How do you grip a surface where greasy side chains sit among positive charges? That is the problem posed by this mostly helical site on an archaeal VapC9 PIN-like domain-containing protein, where a phenylalanine and a leucine share space with arginines, lysines and asparagines. Our binder is a nanobody.

Target sequence: MYVIVDTSSMLFAMESRKSAIDTVELKYPGKGILISKGVIKELSGIGSGKGKRAATARSCLEILKLKNVKVDSNTGNVDRWILSRAGESDIYCVITNDTELFNRLRFKNIAVFKLSRNGILK

Starting nanobody: QLQLVESGGGLVQAGGSLRLSCTASGSTESMGWFRQGPGKEREFVASIEVSSGKTYYVDSVKGRFTISRDNAKNTLYLQMNSLKSEDTAVYYCAAEPPGSPDYELHWGKGTRVTVSS

Here is the predicted structure of the unmutated complex.
Amino acid sequence: MYVIVDTSSMLFAMESRKSAIDTVELKYPGKGILISKGVIKELSGIGSGKGKRAATARSCLEILKLKNVKVDSNTGNVDRWILSRAGESDIYCVITNDTELFNRLRFKNIAVFKLSRNGILK
Amino acid sequence: QLQLVESGGGLVQAGGSLRLSCTASGSTESMGWFRQGPGKEREFVASIEVSSGKTYYVDSVKGRFTISRDNAKNTLYLQMNSLKSEDTAVYYCAAEPPGSPDYELHWGKGTRVTVSS
Repeated sequence: MYVIVDTSSMLFAMESRKSAIDTVELKYPGKGILISKGVIKELSGIGSGKGKRAATARSCLEILKLKNVKVDSNTGNVDRWILSRAGESDIYCVITNDTELFNRLRFKNIAVFKLSRNGILK
Repeated sequence: QLQLVESGGGLVQAGGSLRLSCTASGSTESMGWFRQGPGKEREFVASIEVSSGKTYYVDSVKGRFTISRDNAKNTLYLQMNSLKSEDTAVYYCAAEPPGSPDYELHWGKGTRVTVSS
């Protein structure tokens, strides 16, 4: 079983200098973590700029290098990929802090949670 | 553009019942309800898939709320029974048009429900 993590949840956690990957591993021990290659592309695009958000994105990329996450080859739109992929039987839930994606997933009865600043999934 | 018009909100005593309606101006793949209570984030309440009729509910309303749809009138209903003070919220109709890309939930303006003790 896999937990899908998106760009928004990684950036949200890193604003408090936390890893979304570590938070998910603690909450769901024994589950794999799945991202699309599009997440890496999005983070790389943000990280090529200047300022705090770019530095946050680069920190997220460093976490991904250190962690053993499964990377789907999808380089297309991440939200569209999540909406189609999350309905498959090997997906336990989705973690996103993007409110529009969250509402979309809830509306389709897909298990989805947001990260809080304390690392609580809600 | 898909337009959603809600009605049926109001003041009701705890234990009472209320029926919300939402009429869609066009085709929908799914329709449903969200609510936003005082000082809270908007939360999912219930949804229905148009073609299958399959329904989904948040746990806190199961057994008390029933979502249904009149296909001929293109109208969604939420029958709310055994109302509690924690059900006090603005209720929003939401719909997914057929073949929509990501982020295309369309929203009504909301209807206020107040449950008094």

Residues are numbered sequentially along each chain, not by an antibody scheme. All structures and outcomes here are computed predictions, and real binding may differ.

At the outset, binder residues S30, F34, F44, S47 and L105 surround the target's F107. Binder Y56 meets target N109, and binder E41 forms a salt bridge with target K114. Each round edits the best design so far, called the parent.

## Round 1: S30A and E49R

The binder's S30, in the CDR1 loop, rests against target F107, while E49, in CDR2, has no lasting partner. The predicted call on S30A with E49R: it enhances binding, and this becomes the parent.

A30 keeps the F107 contact, and binder A94 gains one. Alanine may suit the nonpolar ring better than serine does, but R49, which makes no stable contact, could contribute indirectly.

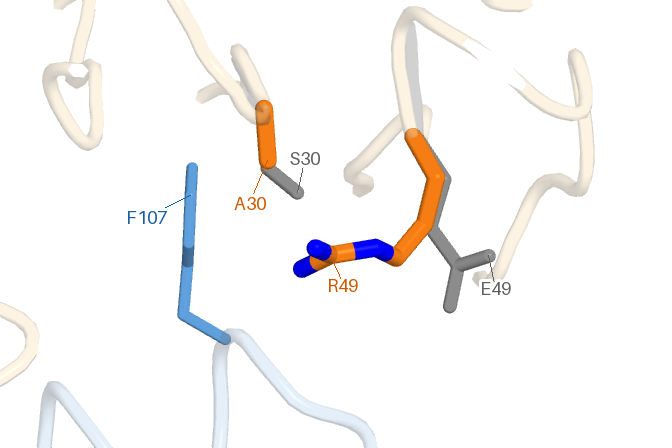
S30A and E49R with target F107, showing old side chains in gray, new ones in orange and the target in blue. Throughout, dashed lines are the polar contacts of just the one model drawn; the text goes by what most predictions agree on, which may be fewer bonds.

## Round 2: M31L and L105D

Binder M31 only grazes target F107, whereas L105, in CDR3, lies against target R104 and F107. With M31L and L105D, the variant is predicted to be a far weaker binder, so the parent stays.

D105 forms a salt bridge with R104, but leaves F107 and sits near the target's negative E100. Binder Y103 also loses target L83 and K108. New polar contacts probably cannot repay the lost packing, though M31L may share the blame.

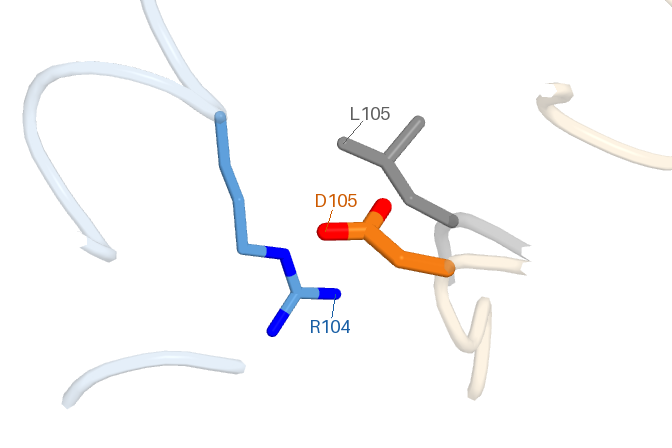
L105D beside target R104, with the old binder laid onto the new pose.

## Round 3: E96R

E96, early in the binder's CDR3, just brushes target F107. If I had to sum up the prediction for E96R in a word, it'd be better. The edit is kept.

R96 lies against F107, and binder R49 takes over from S47 in hydrogen bonding to that residue's backbone. Added positive charge is a surprising fit for a basic site, so the benefit likely comes from arginine's long side chain covering the ring.

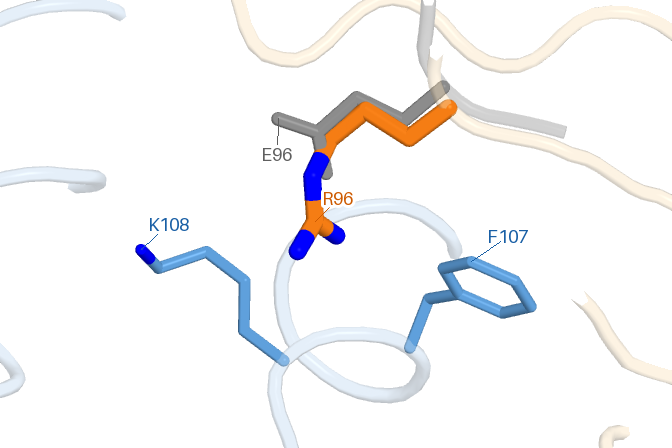
E96R with target F107 and K108.

## Round 4: K54I and Y103W

Binder K54 has no regular contact with the target, while Y103, in CDR3, touches target L83 and K108. Where K54I and Y103W are made, predicted affinity falls sharply, and neither is kept.

W103 meets target R80 and L83 and makes a backbone hydrogen bond to target R104. Its neighbor D102 loses both its own bond to R104 and its salt bridge with R80. That rearrangement may be the cost, but the two edits cannot be judged separately.

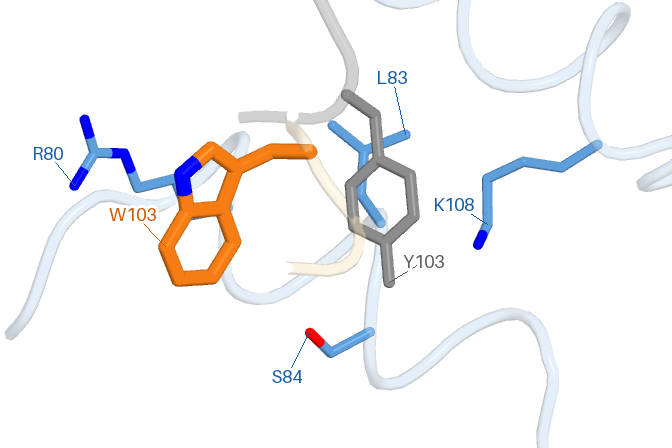
Y103W among target R80, L83, S84 and K108.

## Round 5: R49K, R96E, Y103F and E104T

In the parent, R49 and R96 engage target F107, Y103 touches target L83 and K108, and E104 leans on target R104. Set against the target, the variant with R49K, R96E, Y103F and E104T shows a loss in computed affinity and is dropped.

F103 keeps tyrosine's partners, and E96 pairs with K108. However, positions 49 and 96 both leave F107, and T104 hardly reaches R104. Those losses plausibly outweigh the salt bridge, even with S47's hydrogen bond restored.

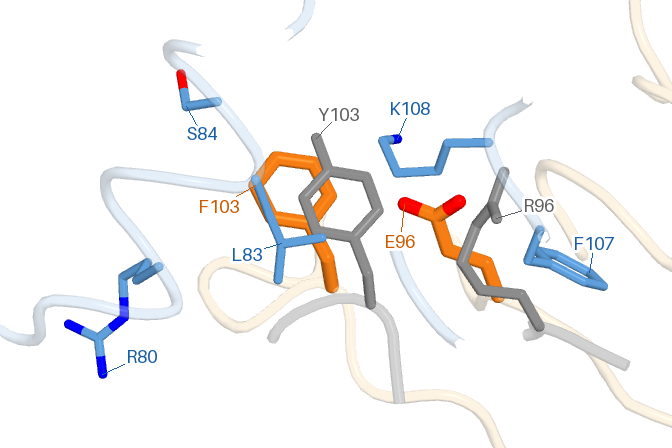
Y103F and R96E with target R80, L83, F107 and K108.

## Round 6: E29S, A30M, S100D and Y103W

Binder E29 and S100 have no settled partners, A30 touches target F107, and Y103 spans target L83 and K108. Together, E29S, A30M, S100D and Y103W seem to help predicted binding, and all four carry forward.

M30 reaches both F107 and K108, while W103 contacts target L83, R104, F107 and K108. Binder P101 picks up target R80, R96 leaves F107, and the backbone hydrogen bond passes from R49 to S47. Since S29 and D100 find no partners, broader packing is the likeliest explanation. Tryptophan sits differently than in round 4, suggesting that its value depends on its surroundings.

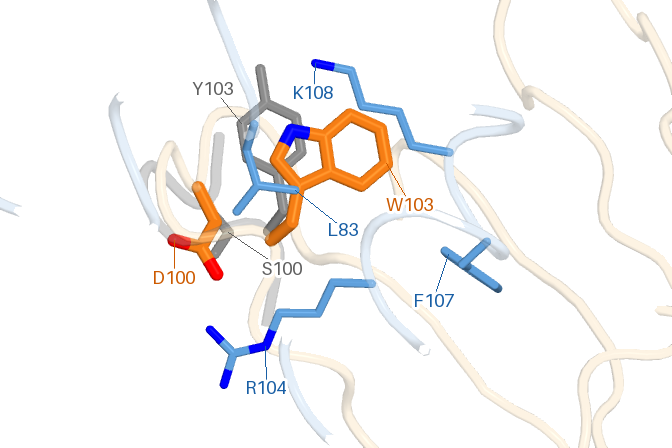
Y103W and S100D with target L83, R104, F107 and K108.

## Round 7: S47I and E104D

Binder S47 touches target F107 and hydrogen bonds to its backbone, while E104 now only skims target R104. The predicted call on S47I with E104D: it greatly reduces binding. The parent stands.

No reliable bound arrangement emerges, so there are no new contacts to read. Isoleucine lacks serine's hydroxyl and adds branched bulk, which may crowd F107.

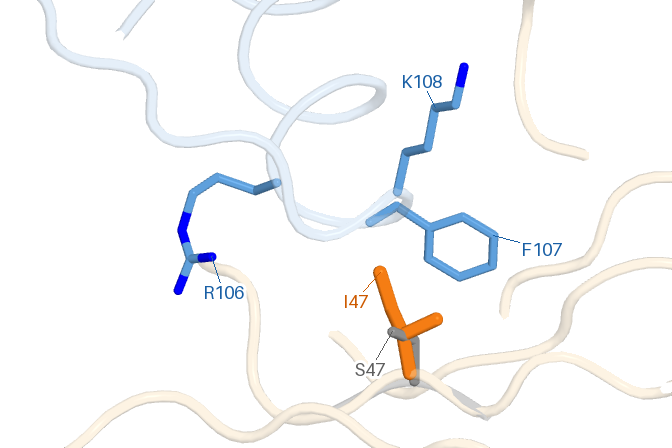
S47I near target R106, F107 and K108, with the variant laid onto the parent's pose.

## Round 8: W103K

The binder's W103 contacts target L83, R104, F107 and K108. As a variant of the parent, W103K is expected to be a much weaker binder, and it is set aside.

The complex can no longer be placed with confidence. This lone edit shows that position 103 matters, probably because lysine gives up a broad ring and brings positive charge close to R104 and K108.

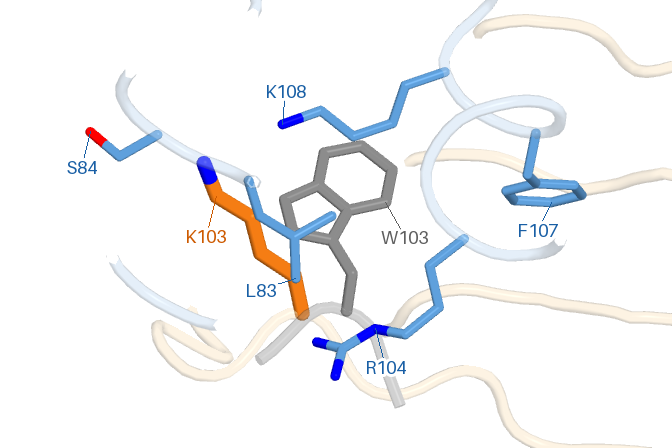
W103K with target L83, R104, F107 and K108.

## Round 9: M30S and W103Y

Binder M30 and W103 both touch target F107 and K108, with W103 also reaching target L83 and R104. M30S and W103Y restore the starting residues. In a word, the prediction is worse, so the parent is unchanged.

S30 retains only F107, and Y103 only L83 and K108. Binder R49 gains a hold on K108, but S47 loses its hydrogen bond. The smaller side chains appear to enclose F107 less fully.

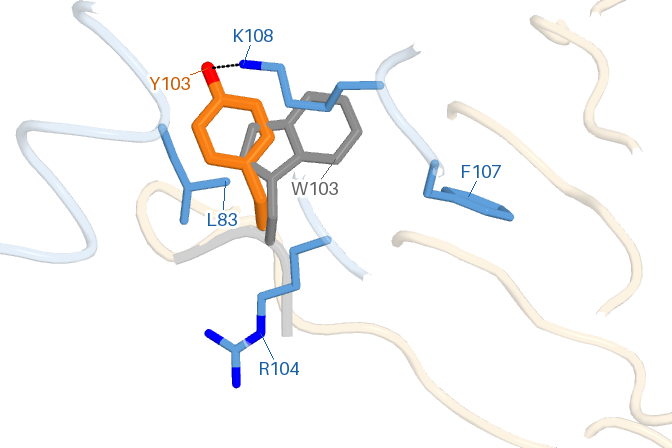
W103Y with target L83, R104, F107 and K108.

## Round 10: M30Y, G32V, P101E and L105F

Binder M30 covers target F107 and K108, G32 grazes F107, P101 meets target R80, and L105 touches target R104 and F107. With M30Y, G32V, P101E and L105F in place, modelled affinity plunges, and the set is discarded.

The variant has no dependable binding geometry. Three of the edits add bulk around the same phenylalanine, so overcrowding is a reasonable guess.

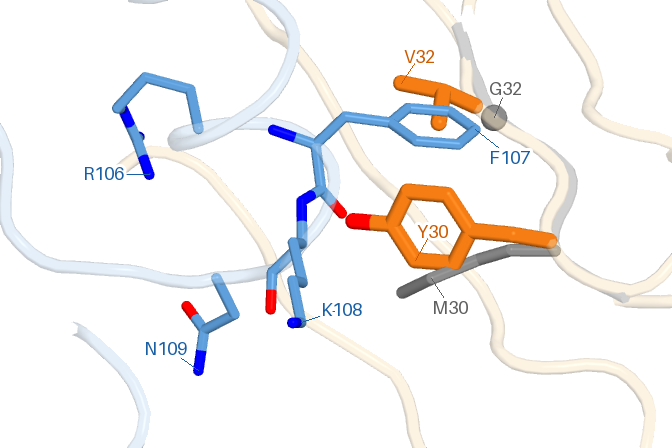
M30Y and G32V near target R106, F107, K108 and N109, overlaid on the parent's pose.

## Round 11: S47G and W103Y

Binder S47 bonds to the backbone of target F107, and W103 touches that residue along with target L83, R104 and K108. The S47G and W103Y variant comes out with a large loss in predicted affinity and is not retained.

Its position on the target is uncertain. Tyrosine at 103 allows a defined complex in round 9, which casts suspicion on glycine and the missing hydroxyl at 47.

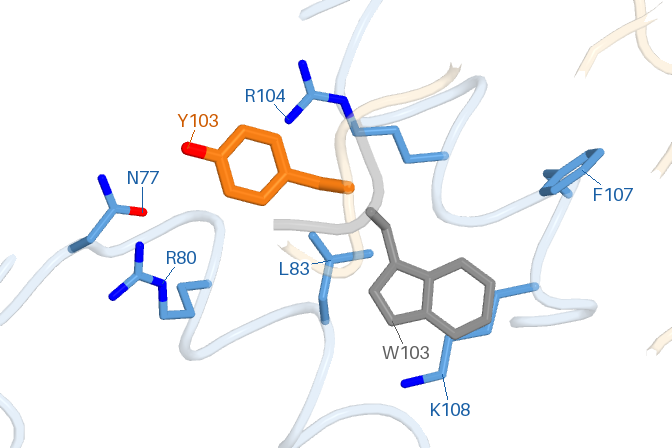
W103Y with target L83, R104, F107 and K108, placed on the parent's pose.

## Round 12: G32L

G32, on the binder strand following CDR1, makes only glancing contact with target F107. The G32L change seems to hurt badly in the prediction, so glycine stays.

No convincing complex forms, and here a single edit is responsible. Glycine's contribution may be the room it leaves, which a leucine would take from F107 or from neighboring binder residues.

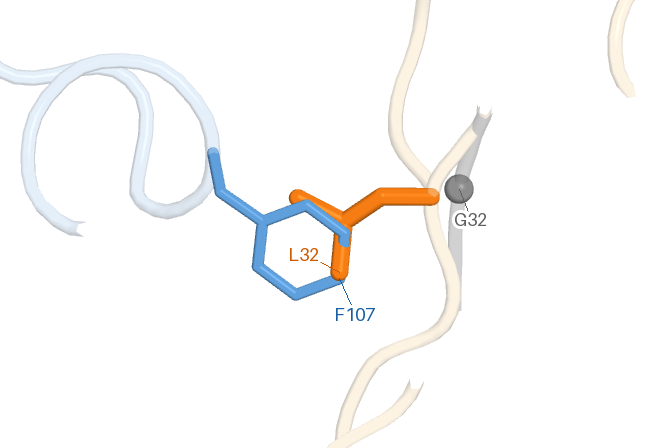
G32L beside target F107, superimposed on the parent's pose.

## Round 13: W103G

Binder W103 stretches across target L83, R104, F107 and K108, and W103G removes its side chain. The predicted call: binding is strongly reduced, and the edit is dropped.

G103 merely brushes target R80 and R104. Binder D100 replaces D102 in the salt bridge with R80, while P101 loses R80 and M30 loses K108. The loop finds other contacts, but apparently none that substitute for the ring.

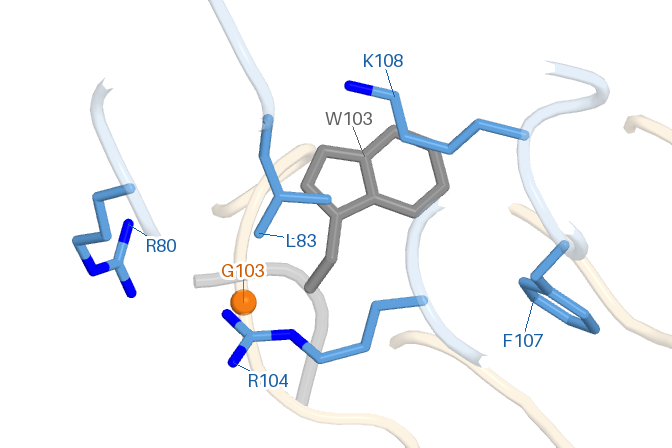
W103G with target R80, L83, R104, F107 and K108.

## Round 14: S47I, A94G, P101L and L105I

Binder S47, A94 and L105 all border target F107, and P101 rests on target R80. Carrying S47I, A94G, P101L and L105I, the variant is computed to be a far weaker binder than the parent, which remains.

Without a trustworthy pose, contacts cannot explain the result. S47I is again a suspect, as in round 7, though the other edits could disturb the pocket or loop.

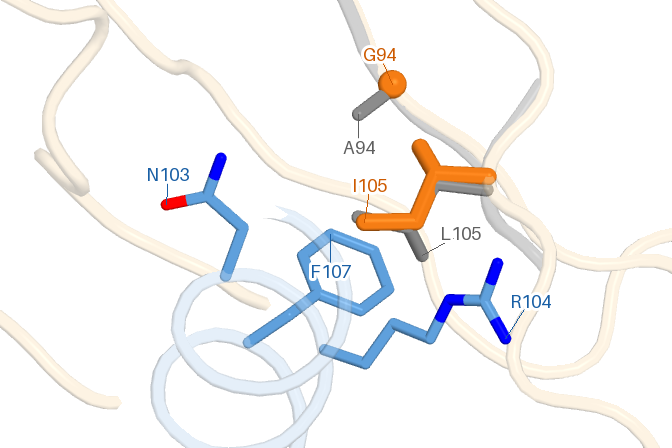
L105I and A94G near target N103, R104 and F107, laid onto the parent's pose.

## Round 15: Y56T and P101E

Away from the central pocket, binder Y56 touches target N109 and P101 touches target R80. My short summary of the prediction for Y56T with P101E is much worse. Neither is adopted.

Glutamate near an arginine looks attractive on paper, yet no well-defined complex results. Losing tyrosine's surface, proline's rigidity or both could be the reason.

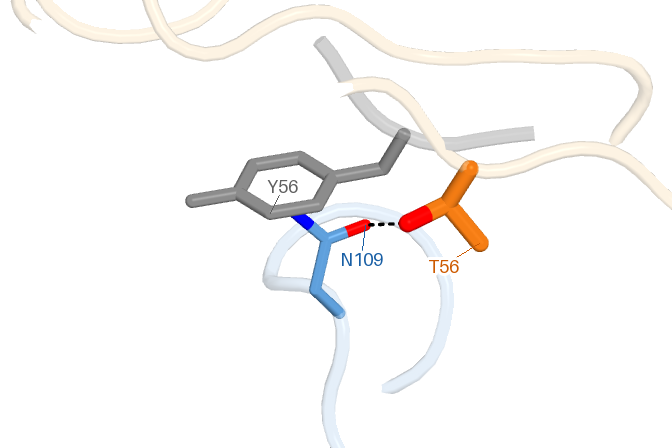
Y56T beside target N109.

## Round 16: W103Y and E104T

Binder W103 lies against target L83, R104, F107 and K108, while E104 has only a light touch on R104. Where W103Y and E104T are made, expected affinity slips, and the parent holds.

Y103 keeps L83, F107 and K108 but misses R104, and T104 is as marginal as the glutamate. Tyrosine looks like a partial substitute, although an effect of E104T cannot be excluded.

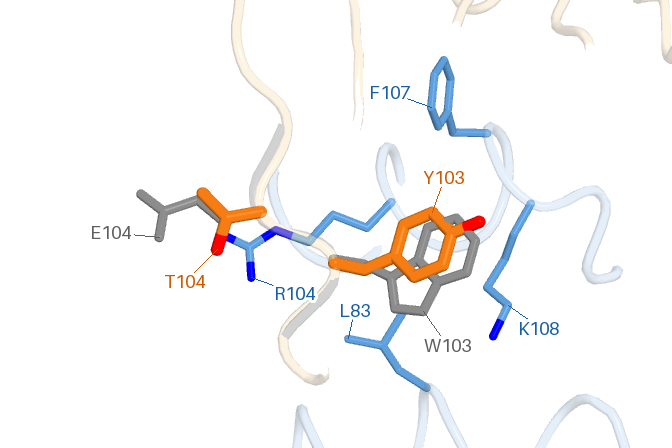
W103Y and E104T with target L83, R104, F107 and K108.

## Round 17: W103Q and L105Y

Binder W103 and L105 share target R104 and F107, and W103 also covers target L83 and K108. Modelled against the target, W103Q with L105Y gives a steep loss in affinity and goes no further.

The binding mode is unresolved. Glutamine probably offers too little nonpolar surface, while tyrosine may be too large for leucine's place.

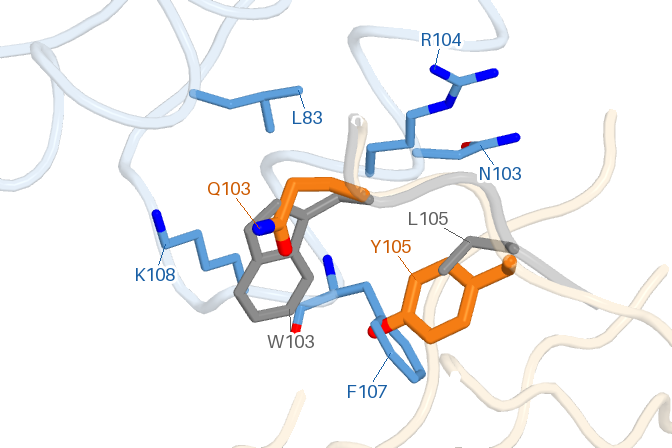
L105Y and W103Q near target L83, N103, R104, F107 and K108, overlaid on the parent's pose.

## Round 18: M30S, R49E, P97A and W103Y

Binder M30 and W103 both contact target F107 and K108, R49 skims K108, and P97 has no consistent partner. The combination of M30S, R49E, P97A and W103Y seems to hurt predicted binding and is not kept.

S30 scarcely reaches F107, Y103 holds only target L83 and K108, and S47's hydrogen bond disappears. E49 and A97 make no stable contacts. The resemblance to round 9 again suggests thinner packing around F107.

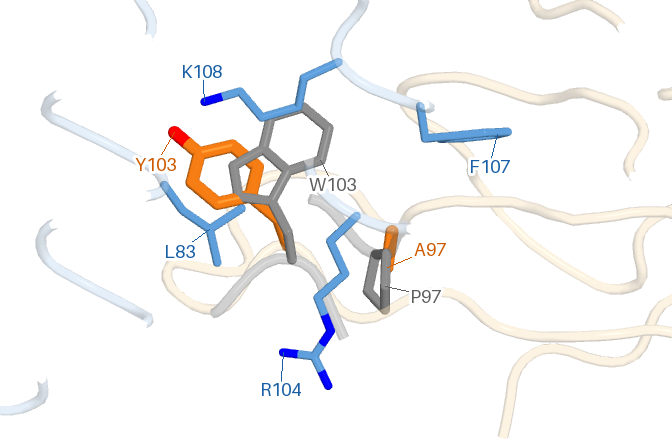
W103Y and P97A with target L83, R104, F107 and K108.

## What this target wants

The best design is the one from round 6, predicted to bind far better than the start. It carries E29S, S30M, E49R, E96R, S100D and Y103W.

Its sequence: QLQLVESGGGLVQAGGSLRLSCTASGSTSMMGWFRQGPGKEREFVASIRVSSGKTYYVDSVKGRFTISRDNAKNTLYLQMNSLKSEDTAVYYCAARPPGDPDWELHWGKGTRVTVSS

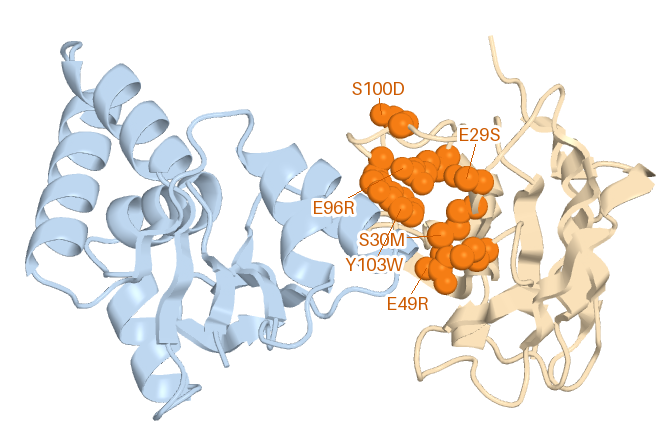
The whole complex, with the target in pale blue, the binder in pale orange and side chains that differ from the start as orange spheres.

The confidently predicted interface centers on target F107, enclosed by binder M30, F34, F44, S47, A94, W103 and L105. The predictions favor a flexible nonpolar side chain at 30, leucine at 105, a small hydrogen bond donor at 47 and glycine at 32. At 103 they favor a broad aromatic ring, with tryptophan doing best alongside the other round 6 edits. Single edits support the preferences at 32 and 103, while the others are inferred from combinations.

Around that core, the favored design keeps binder E41 paired with target K114, binder P101 and D102 against target R80, and binder Y56 on target N109.

The predictions argue against bulk at binder position 32, losing the serine at 47, and lysine or glycine at 103. They also discourage trading contact with F107 for a salt bridge. Despite its positive charges, this site appears to reward a close nonpolar fit first, with acidic partners kept to the rim.